Fitting an antibody to a sheet bordered by mixed charges

A flat run of β-strands offers a binder little to bury, and the charged residues around it are costly to strip of water unless each finds a partner. This is the problem posed by the Activator of Hsp90 ATPase homologue 1/2-like C-terminal domain-containing protein from the Terrabacteria group, whose site mixes threonines and aliphatic side chains with glutamates, aspartates and arginines.

The target sequence is: MSRGFEAVKTVTIHATQREVWNALTNPAQVKQYLHGTEMSTDWKEGSPISWKGEWKGQSYEDKGTVLAVEPERLLRYTHWSPMGGSEDKPDNYHTVTYELAGEDGKTTLTLTQDNNPTQEEADKMANDNWGPVLNGLKESVEKQA

The starting antibody Fv is: VH: QVQLQESGPGLVKPSETLSLTCTVSGFSISYYRVHWVRQAPGKGLEWLGVIRYDGGTYYNTPFTSRLTISVDTSKNQFSLKLSSVTAADTAVYYCARAFAKTFDHWGQGTLVTVSS VL: EIVLTQSPDFQSVTPKEKVTITCRASQSVSSYLHWYQQKPDQSPKLLIKHASTLASGIPSRFSGSGSGTDFTLTINSLEAEDAATYYCQQGYSNPSTFGQGTKLEIK

Backbone model:
Amino acid sequence: MSRGFEAVKTVTIHATQREVWNALTNPAQVKQYLHGTEMSTDWKEGSPISWKGEWKGQSYEDKGTVLAVEPERLLRYTHWSPMGGSEDKPDNYHTVTYELAGEDGKTTLTLTQDNNPTQEEADKMANDNWGPVLNGLKESVEKQA
Amino acid sequence: QVQLQESGPGLVKPSETLSLTCTVSGFSISYYRVHWVRQAPGKGLEWLGVIRYDGGTYYNTPFTSRLTISVDTSKNQFSLKLSSVTAADTAVYYCARAFAKTFDHWGQGTLVTVSS
Amino acid sequence: EIVLTQSPDFQSVTPKEKVTITCRASQSVSSYLHWYQQKPDQSPKLLIKHASTLASGIPSRFSGSGSGTDFTLTINSLEAEDAATYYCQQGYSNPSTFGQGTKLEIK
Repeated sequence: MSRGFEAVKTVTIHATQREVWNALTNPAQVKQYLHGTEMSTDWKEGSPISWKGEWKGQSYEDKGTVLAVEPERLLRYTHWSPMGGSEDKPDNYHTVTYELAGEDGKTTLTLTQDNNPTQEEADKMANDNWGPVLNGLKESVEKQA
Repeated sequence: QVQLQESGPGLVKPSETLSLTCTVSGFSISYYRVHWVRQAPGKGLEWLGVIRYDGGTYYNTPFTSRLTISVDTSKNQFSLKLSSVTAADTAVYYCARAFAKTFDHWGQGTLVTVSS
Repeated sequence: EIVLTQSPDFQSVTPKEKVTITCRASQSVSSYLHWYQQKPDQSPKLLIKHASTLASGIPSRFSGSGSGTDFTLTINSLEAEDAATYYCQQGYSNPSTFGQGTKLEIK
């Protein structure tokens, strides 16, 4: 059994599932809440997805593969970053899953990311990395709603 | 519609193997883990184990020598086998879908009675 | 193994009352503590995930709080249909474990 330990982060967003879905999948919106990050993909299952950005003056390109696209409900892809210090091999990729559930203009977005070395490291990934990302998404979406 | 449904014999003789199937629909088995949980009559919930669609498993410690959980991806079916059963194994058996460490959908459960 | 201890084991309550059920973990489970409702002859139903997030379709009279080792499920204005057994469950580590259950009855 494994794919390591799972990071989990949940946020409630006062917006529709469609609005949250657009923030997840539209490169222009991603660029807004991810500080200029350029996401590129055709969102077809099996297709590549990439994220290009800059951190402390150094350019990077994260890579992955789109695994699932169920509009307004579930988005799943693999992710690897050269900034993490691991080799570009399948065993070093994380699977990232977003699930949307909602009613009456309110959406619960739950994110998971697998393949963390310990549960403590998974919790840090969830709180220190994904927390700010999802809160940025939430603020961006709620401001436009 | 997400659905899970347990099936199998309701009566099993002591020392034999309890064998159950969980048939799932409305979701891709590659995106979610499936857990097995049981409940003896009038008692609480007892976690048995978990399986990934690729066959990886983890079993609760008391069951590691008797429990086998498997998956047939072509049939969207998960299976549970518990060998060498006794009356203590009489319970309702549930399969459940897990996402983000929670069991968000459960089957209806199936009662298995171990009796001579 | 992480042991979850619920309190009380049983409570008889009047409709419209506020009900509080607690779950104490033998070691920290972070926020991976979840609550389920089970009515007689039914399968469990997810109520609260990750300590405090209301599951889809669950009435807002249900709420959850806590982190680490001490968790609370609250029903703010009990309705007759809330007569059931309630279980906490931790997903922090395998083997996953459940509390012993709290049975609520309506007077």

Numbering is sequential along each chain and follows no antibody scheme. All structures and outcomes described here are model predictions, with no experiment behind them. Each round mutates the template, meaning the best design so far.

In round 1, provided heavy-chain Lys101 to His and light-chain Tyr92 to Ser are both present, the binder's hold is predicted to loosen greatly. In the template, the lysine lies against target Glu6 and Val8 and hydrogen-bonds to target Gln119, which the tyrosine also touches. The shorter replacements may fall short of this patch, but the variant cannot be placed reliably and neither mutation can be blamed alone.

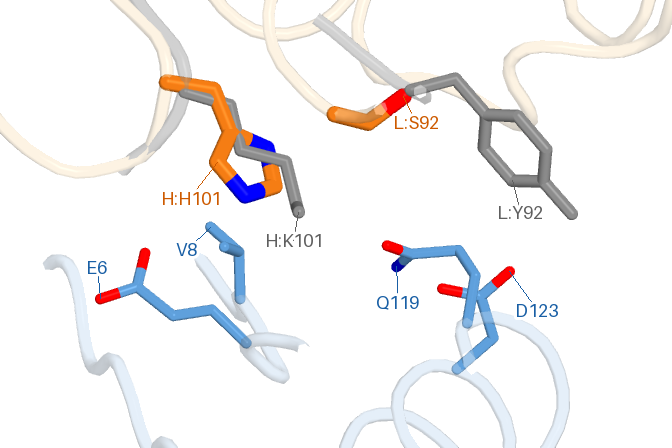
Heavy-chain Lys101 to His and light-chain Tyr92 to Ser, with old side chains gray, new ones orange, and target Glu6, Val8, Gln119 and Asp123 blue. Only one of the repeated predictions is pictured each time, with dashes for its possible hydrogen bonds; a bond that most other predictions lack is treated as absent in the text.

In round 2, predicted binding strength for the light-chain His50 to Leu variant is lower than for the template. Leucine still touches target Val8 and Thr10 but cannot make histidine's hydrogen bond to the threonine, which may explain the loss. Heavy-chain Arg52 also releases target Ser2 and Arg3.

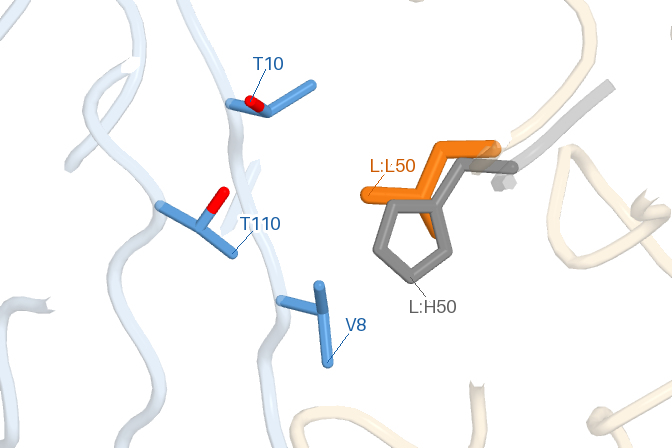
Light-chain His50 to Leu, with target Val8, Thr10 and Thr110.

When introduced in round 3, heavy-chain Tyr32 to Gly and Phe99 to Leu severely impair modelled binding. The tyrosine hydrogen-bonds to target Arg73 and Glu99, while the phenylalanine covers target Thr97, Glu99, Thr110 and Thr112. No dependable complex emerges without them, perhaps because two broad rings are lost from a flat surface at once.

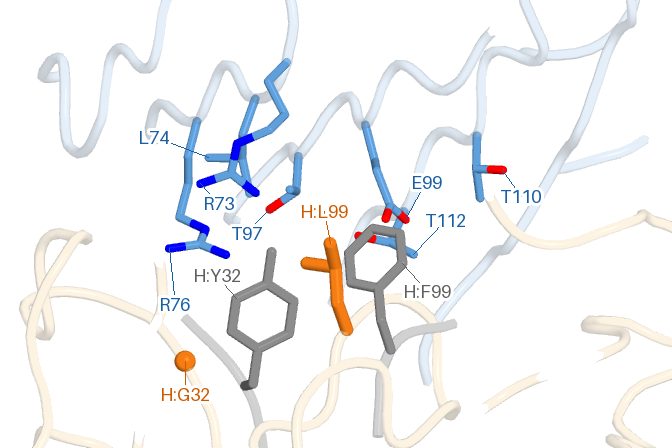
Heavy-chain Tyr32 to Gly and Phe99 to Leu, with target Arg73, Thr97, Glu99, Thr110 and Thr112.

Round 4 pairs heavy-chain Thr57 to Asn with light-chain Tyr32 to Ala, and can be thought of as a large downgrade to predicted binding. The threonine only grazes target Met1, whereas the tyrosine rests on target Val8 and hydrogen-bonds to target Asp123. Truncating the tyrosine is the likelier cause, although the mutations are not separated and the variant's placement is uncertain.

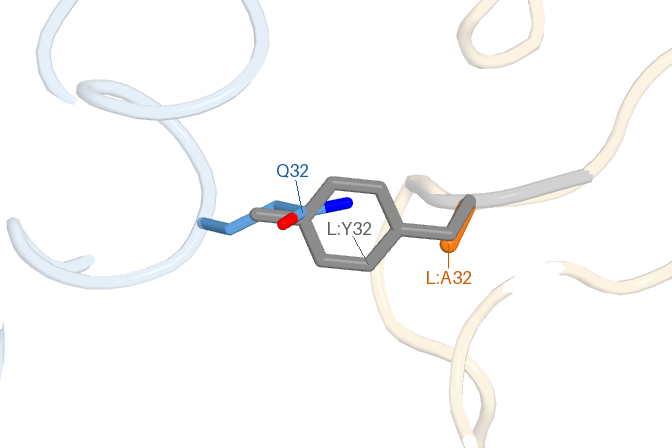
Light-chain Tyr32 to Ala, with target Gln32 and the old binder superposed on the new pose.

In round 5, heavy-chain Arg33 to Ser, compared with the template, produces tighter computed binding. The arginine leans on target Met1, while serine makes no lasting contact. The binder shifts: heavy-chain Val50 and Arg52 leave target Met1, and heavy-chain Tyr31 and Tyr32 gain hydrogen bonds to target Glu45 and Glu70, respectively. Removing a bulky cation plausibly lets neighbouring residues settle better. This variant becomes the template.

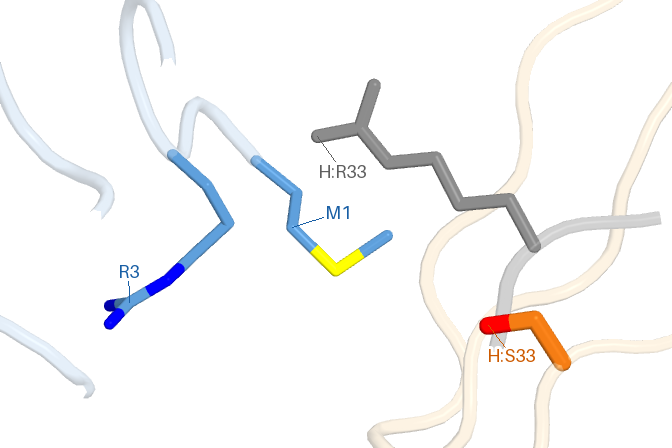
Heavy-chain Arg33 to Ser, with target Met1 and Arg3.

In round 6, the effect of heavy-chain Tyr53 to Ile and Gly56 to Lys on predicted binding is a reduction. The tyrosine lies against target Arg76 and Thr95, but isoleucine meets target Met1 in a shifted pose, and the newly gained bonds to target Glu45 and Glu70 disappear. Neither glycine nor lysine makes a steady contact, so suspicion falls on the missing ring.

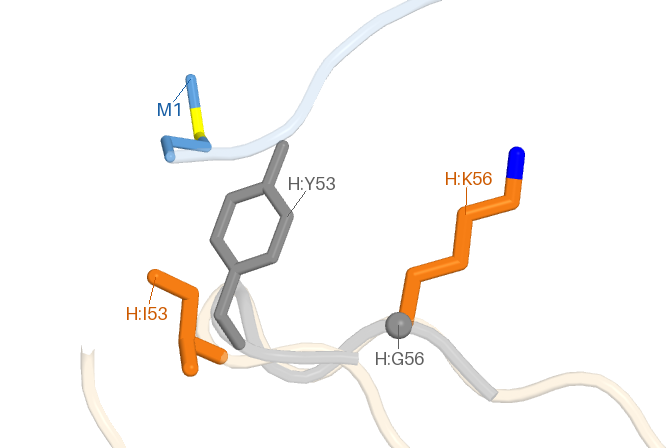
Heavy-chain Tyr53 to Ile and Gly56 to Lys, with target Met1 and the old binder superposed on the new pose.

With heavy-chain Asp54 to Glu and Phe99 to Val present in round 7, the hold is expected to loosen. Either acid merely brushes the target. The phenylalanine now spans target Glu99, Leu100 and Ala101, of which valine retains only the glutamate. The binder moves, costing heavy-chain Arg52 its salt bridges to target Glu6 and Asp114, and new hydrogen bonds elsewhere apparently fail to compensate.

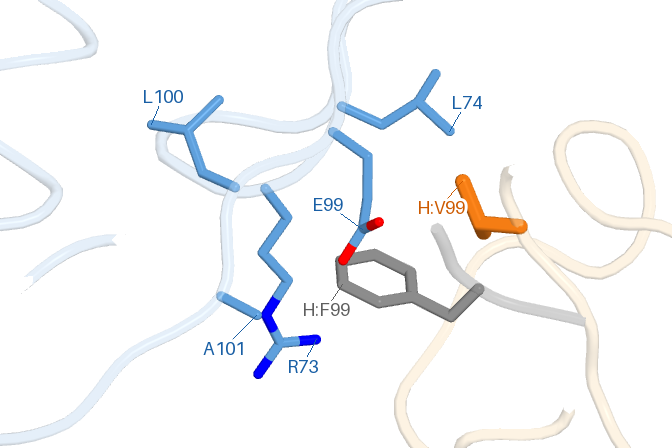
Heavy-chain Phe99 to Val, with target Arg73, Leu74, Glu99, Leu100 and Ala101.

In round 8, modelled binding strength for the heavy-chain Tyr32 to Arg variant is lower than for the template. A hydrogen bond to target Glu70 becomes a salt bridge, and contact with target Leu74 persists. The contacts do not readily explain this, though an ion pair may not repay its desolvation cost and the loss of ring packing against the glutamate.

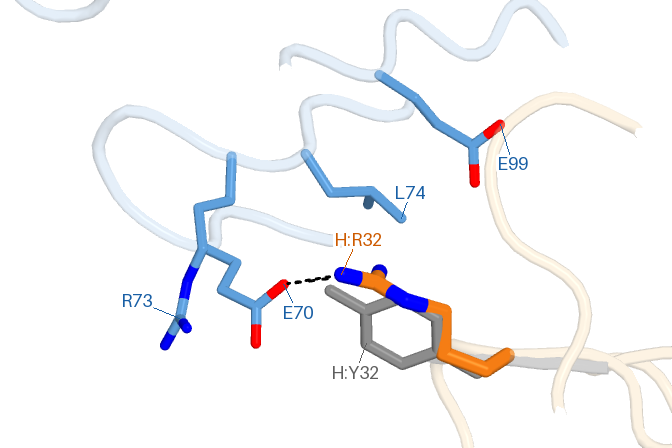
Heavy-chain Tyr32 to Arg, with target Glu70, Arg73, Leu74 and Glu99.

When introduced in round 9, light-chain Thr53 to Pro greatly impairs predicted binding. Threonine only skims target Glu103 and Thr108, and proline holds no contact. Yet the pose changes, separating heavy-chain Tyr32 from target Glu70 and breaking the bridge between heavy-chain Arg52 and target Glu6. Proline restricts the backbone and lacks an amide hydrogen, so it may distort its loop.

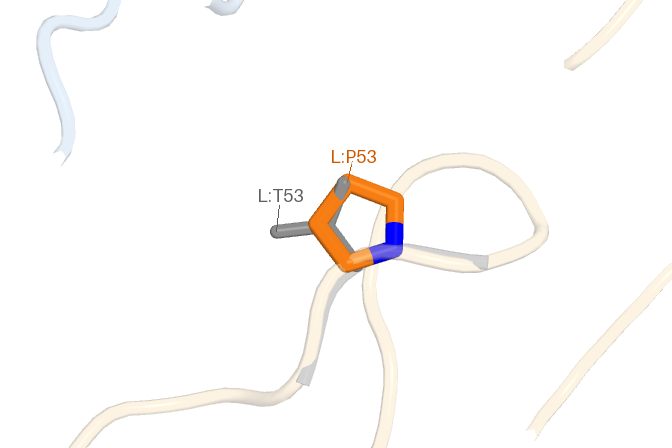
Light-chain Thr53 to Pro, with the old binder superposed on the new pose.

Round 10 combines light-chain Tyr32 to Leu and Thr53 to Glu, amounting to a predicted upgrade. Leucine gives up the tyrosine's hydrogen bonds along target Val8, Lys9 and Thr10, keeping only a well-matched nonpolar contact with the valine. The glutamate accepts a hydrogen bond from target Thr108, and heavy-chain Phe99 gains contact with target Arg73. Both mutations enter the template.

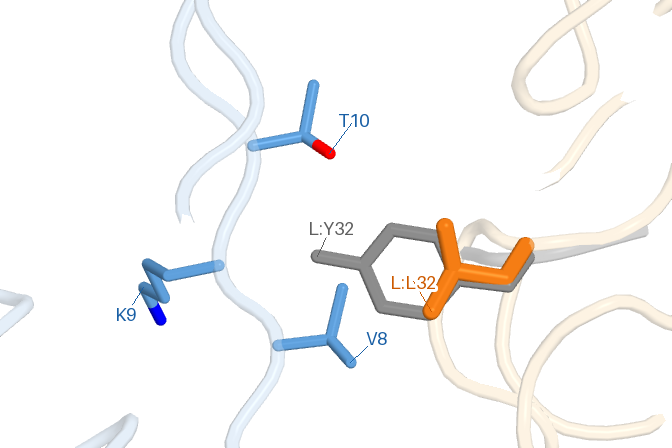
Light-chain Tyr32 to Leu, with target Val8, Lys9 and Thr10.

In round 11, light-chain Glu53 to Gly, compared with the template, produces roughly equivalent computed binding. The hydrogen bond to target Thr108 vanishes at little apparent cost, which hints that the leucine matters more in the preceding pair. It also suggests that proline's penalty here comes from its backbone. The template keeps glutamate.

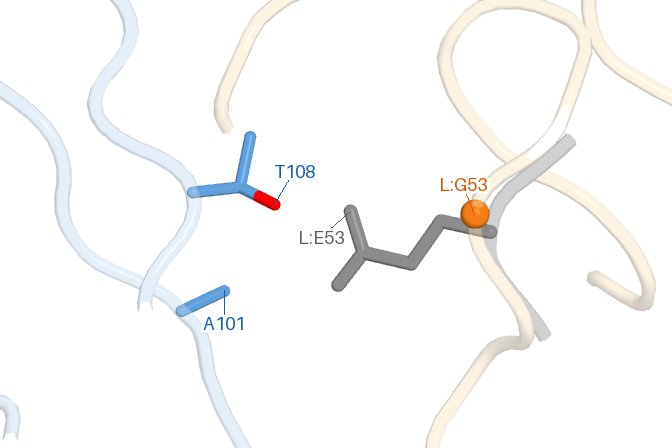
Light-chain Glu53 to Gly, with target Ala101 and Thr108.

In round 12, the effect of light-chain Lys49 to Arg on modelled binding is about neutral. This framework lysine grazes target Ala101, and arginine adds only a glancing contact with target Gly102, so neither charge finds a partner on the target. Heavy-chain Tyr31 gains contact with target Val69 without evident benefit, and the lysine stays.

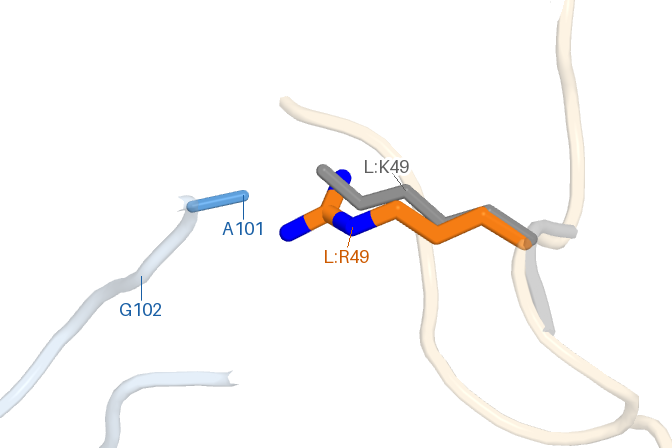
Light-chain Lys49 to Arg, with target Ala101 and Gly102.

In round 13, provided heavy-chain Ala100 to His and Lys101 to Thr are present, the hold is predicted to loosen sharply. The alanine sits against target Thr110, its backbone bonded to target Glu99, while the lysine pairs with target Glu6 and touches target Val8. Histidine may crowd the sheet and threonine cannot form the salt bridge, but no trustworthy pose is available to distinguish these explanations.

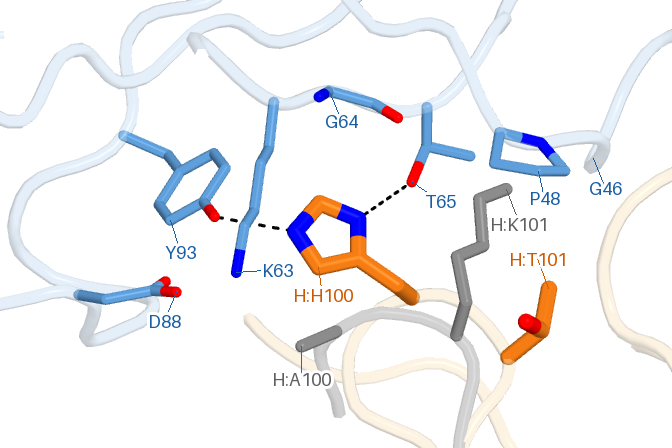
Heavy-chain Ala100 to His and Lys101 to Thr, with target Pro48, Lys63, Thr65, Asp88 and Tyr93 and the old binder superposed on the new pose.

In round 14, computed binding strength with heavy-chain Arg52 to Asp and Phe99 to Ala is far lower than for the template. The arginine bridges target Glu6 and Asp114, which an aspartate would probably repel. Alanine, meanwhile, removes the ring lying across target Arg73, Glu99 and Leu100. Either change could contribute, and the model settles on no clear arrangement.

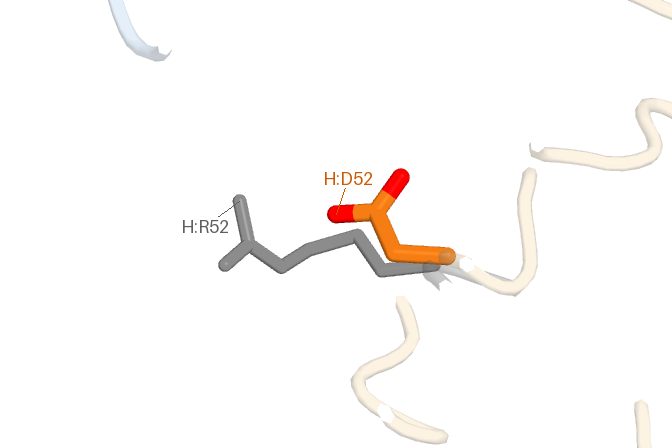
Heavy-chain Arg52 to Asp, with the old binder superposed on the new pose.

When introduced in round 15, heavy-chain Lys101 to Arg improves predicted binding. Arginine preserves the salt bridge to target Glu6 and the contact with target Val8. Elsewhere, heavy-chain Asp104 pairs with target Arg73 and heavy-chain Tyr31 bonds to the backbone of target Val69, although packing against target Thr110 and Gln119 is lost. The longer, broader cation may hold the same acid while letting the loop adjust. It is carried forward.

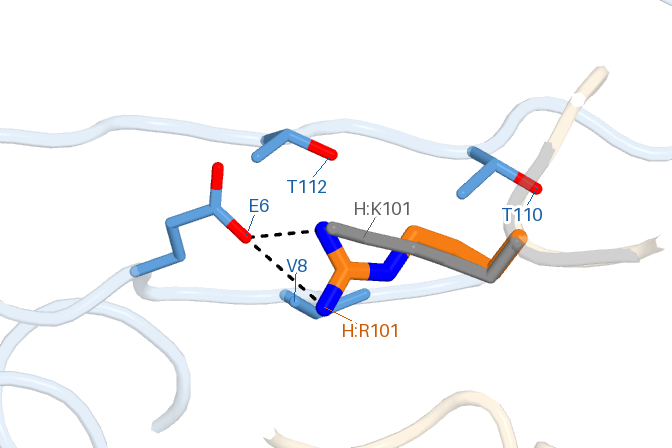
Heavy-chain Lys101 to Arg, with target Glu6, Val8, Thr110 and Thr112.

Round 16 joins heavy-chain Arg52 to Tyr with light-chain His50 to Asn, and can be read as a steep downgrade to expected binding. Tyrosine cannot reproduce the salt bridges to target Glu6 and Asp114, and asparagine removes the ring resting on target Thr108. The lost charge is a plausible cause, but it is not isolated and the complex is poorly defined.

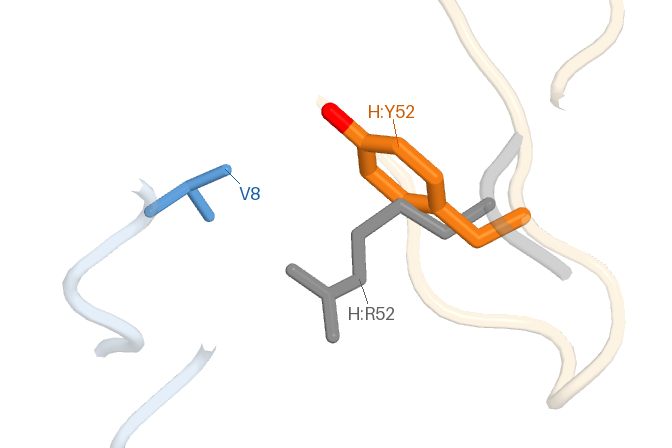
Heavy-chain Arg52 to Tyr, with target Val8 and the old binder superposed on the new pose.

In round 17, heavy-chain Tyr31 to Lys, compared with the template, produces much the same predicted binding. A salt bridge replaces the hydrogen bond to target Glu45, while contacts with target Ala68 and Glu70 and the backbone bond to target Arg76 survive. The ion pair may offset the lost contact with target Val69. The tyrosine is retained.

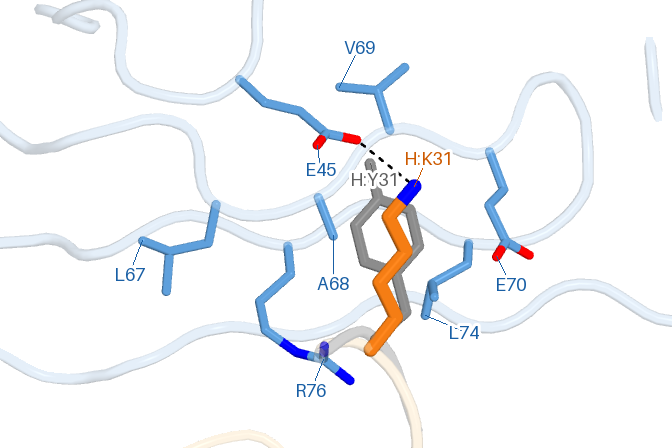
Heavy-chain Tyr31 to Lys, with target Glu45, Ala68, Val69, Glu70 and Arg76.

The best design is that of round 15, carrying heavy-chain Arg33 to Ser and Lys101 to Arg with light-chain Tyr32 to Leu and Thr53 to Glu. It is predicted to bind far better than the starting antibody, through a confidently modelled interface.

Its sequence is: VH: QVQLQESGPGLVKPSETLSLTCTVSGFSISYYSVHWVRQAPGKGLEWLGVIRYDGGTYYNTPFTSRLTISVDTSKNQFSLKLSSVTAADTAVYYCARAFARTFDHWGQGTLVTVSS VL: EIVLTQSPDFQSVTPKEKVTITCRASQSVSSLLHWYQQKPDQSPKLLIKHASELASGIPSRFSGSGSGTDFTLTINSLEAEDAATYYCQQGYSNPSTFGQGTKLEIK

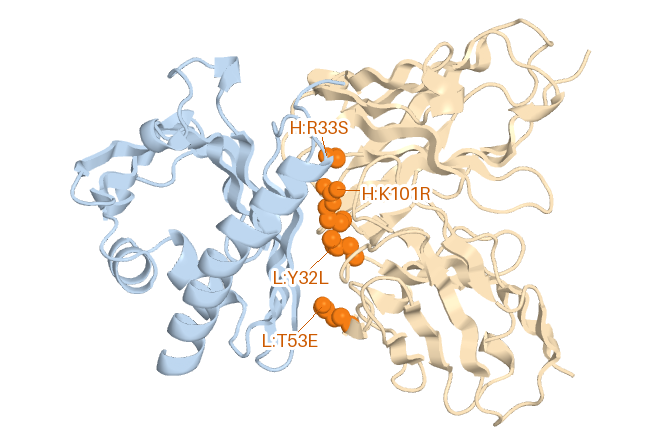
The final complex, with the target pale blue, the binder pale orange and side chains that differ from the start as orange spheres.

The predictions favor long cations facing the acidic patch: heavy-chain Arg52 against target Glu6 and Asp114, despite nearby target Arg3, and arginine over lysine at heavy-chain position 101. Heavy-chain Asp104 supplies the opposite charge for target Arg73. They also favor aromatic rings along the sheet, with heavy-chain Tyr32 at target Glu70 and Leu74, heavy-chain Tyr53 at target Arg76 and Thr95, and heavy-chain Phe99 at target Arg73, Glu99 and Leu100. Small residues appear to suit heavy-chain positions 33 and 100, light-chain Leu32 suits target Val8, and histidine is preferred at light-chain position 50. Heavy-chain position 31 can reach target Glu45 with either tyrosine or lysine.

The predictions disfavor arginine at heavy-chain positions 32 and 33, leucine at light-chain position 50, and proline at the otherwise tolerant light-chain position 53. They also argue against trimming the rings at heavy-chain positions 32, 53 and 99 or removing the positive charges that face target Glu6, although that evidence comes from paired mutations.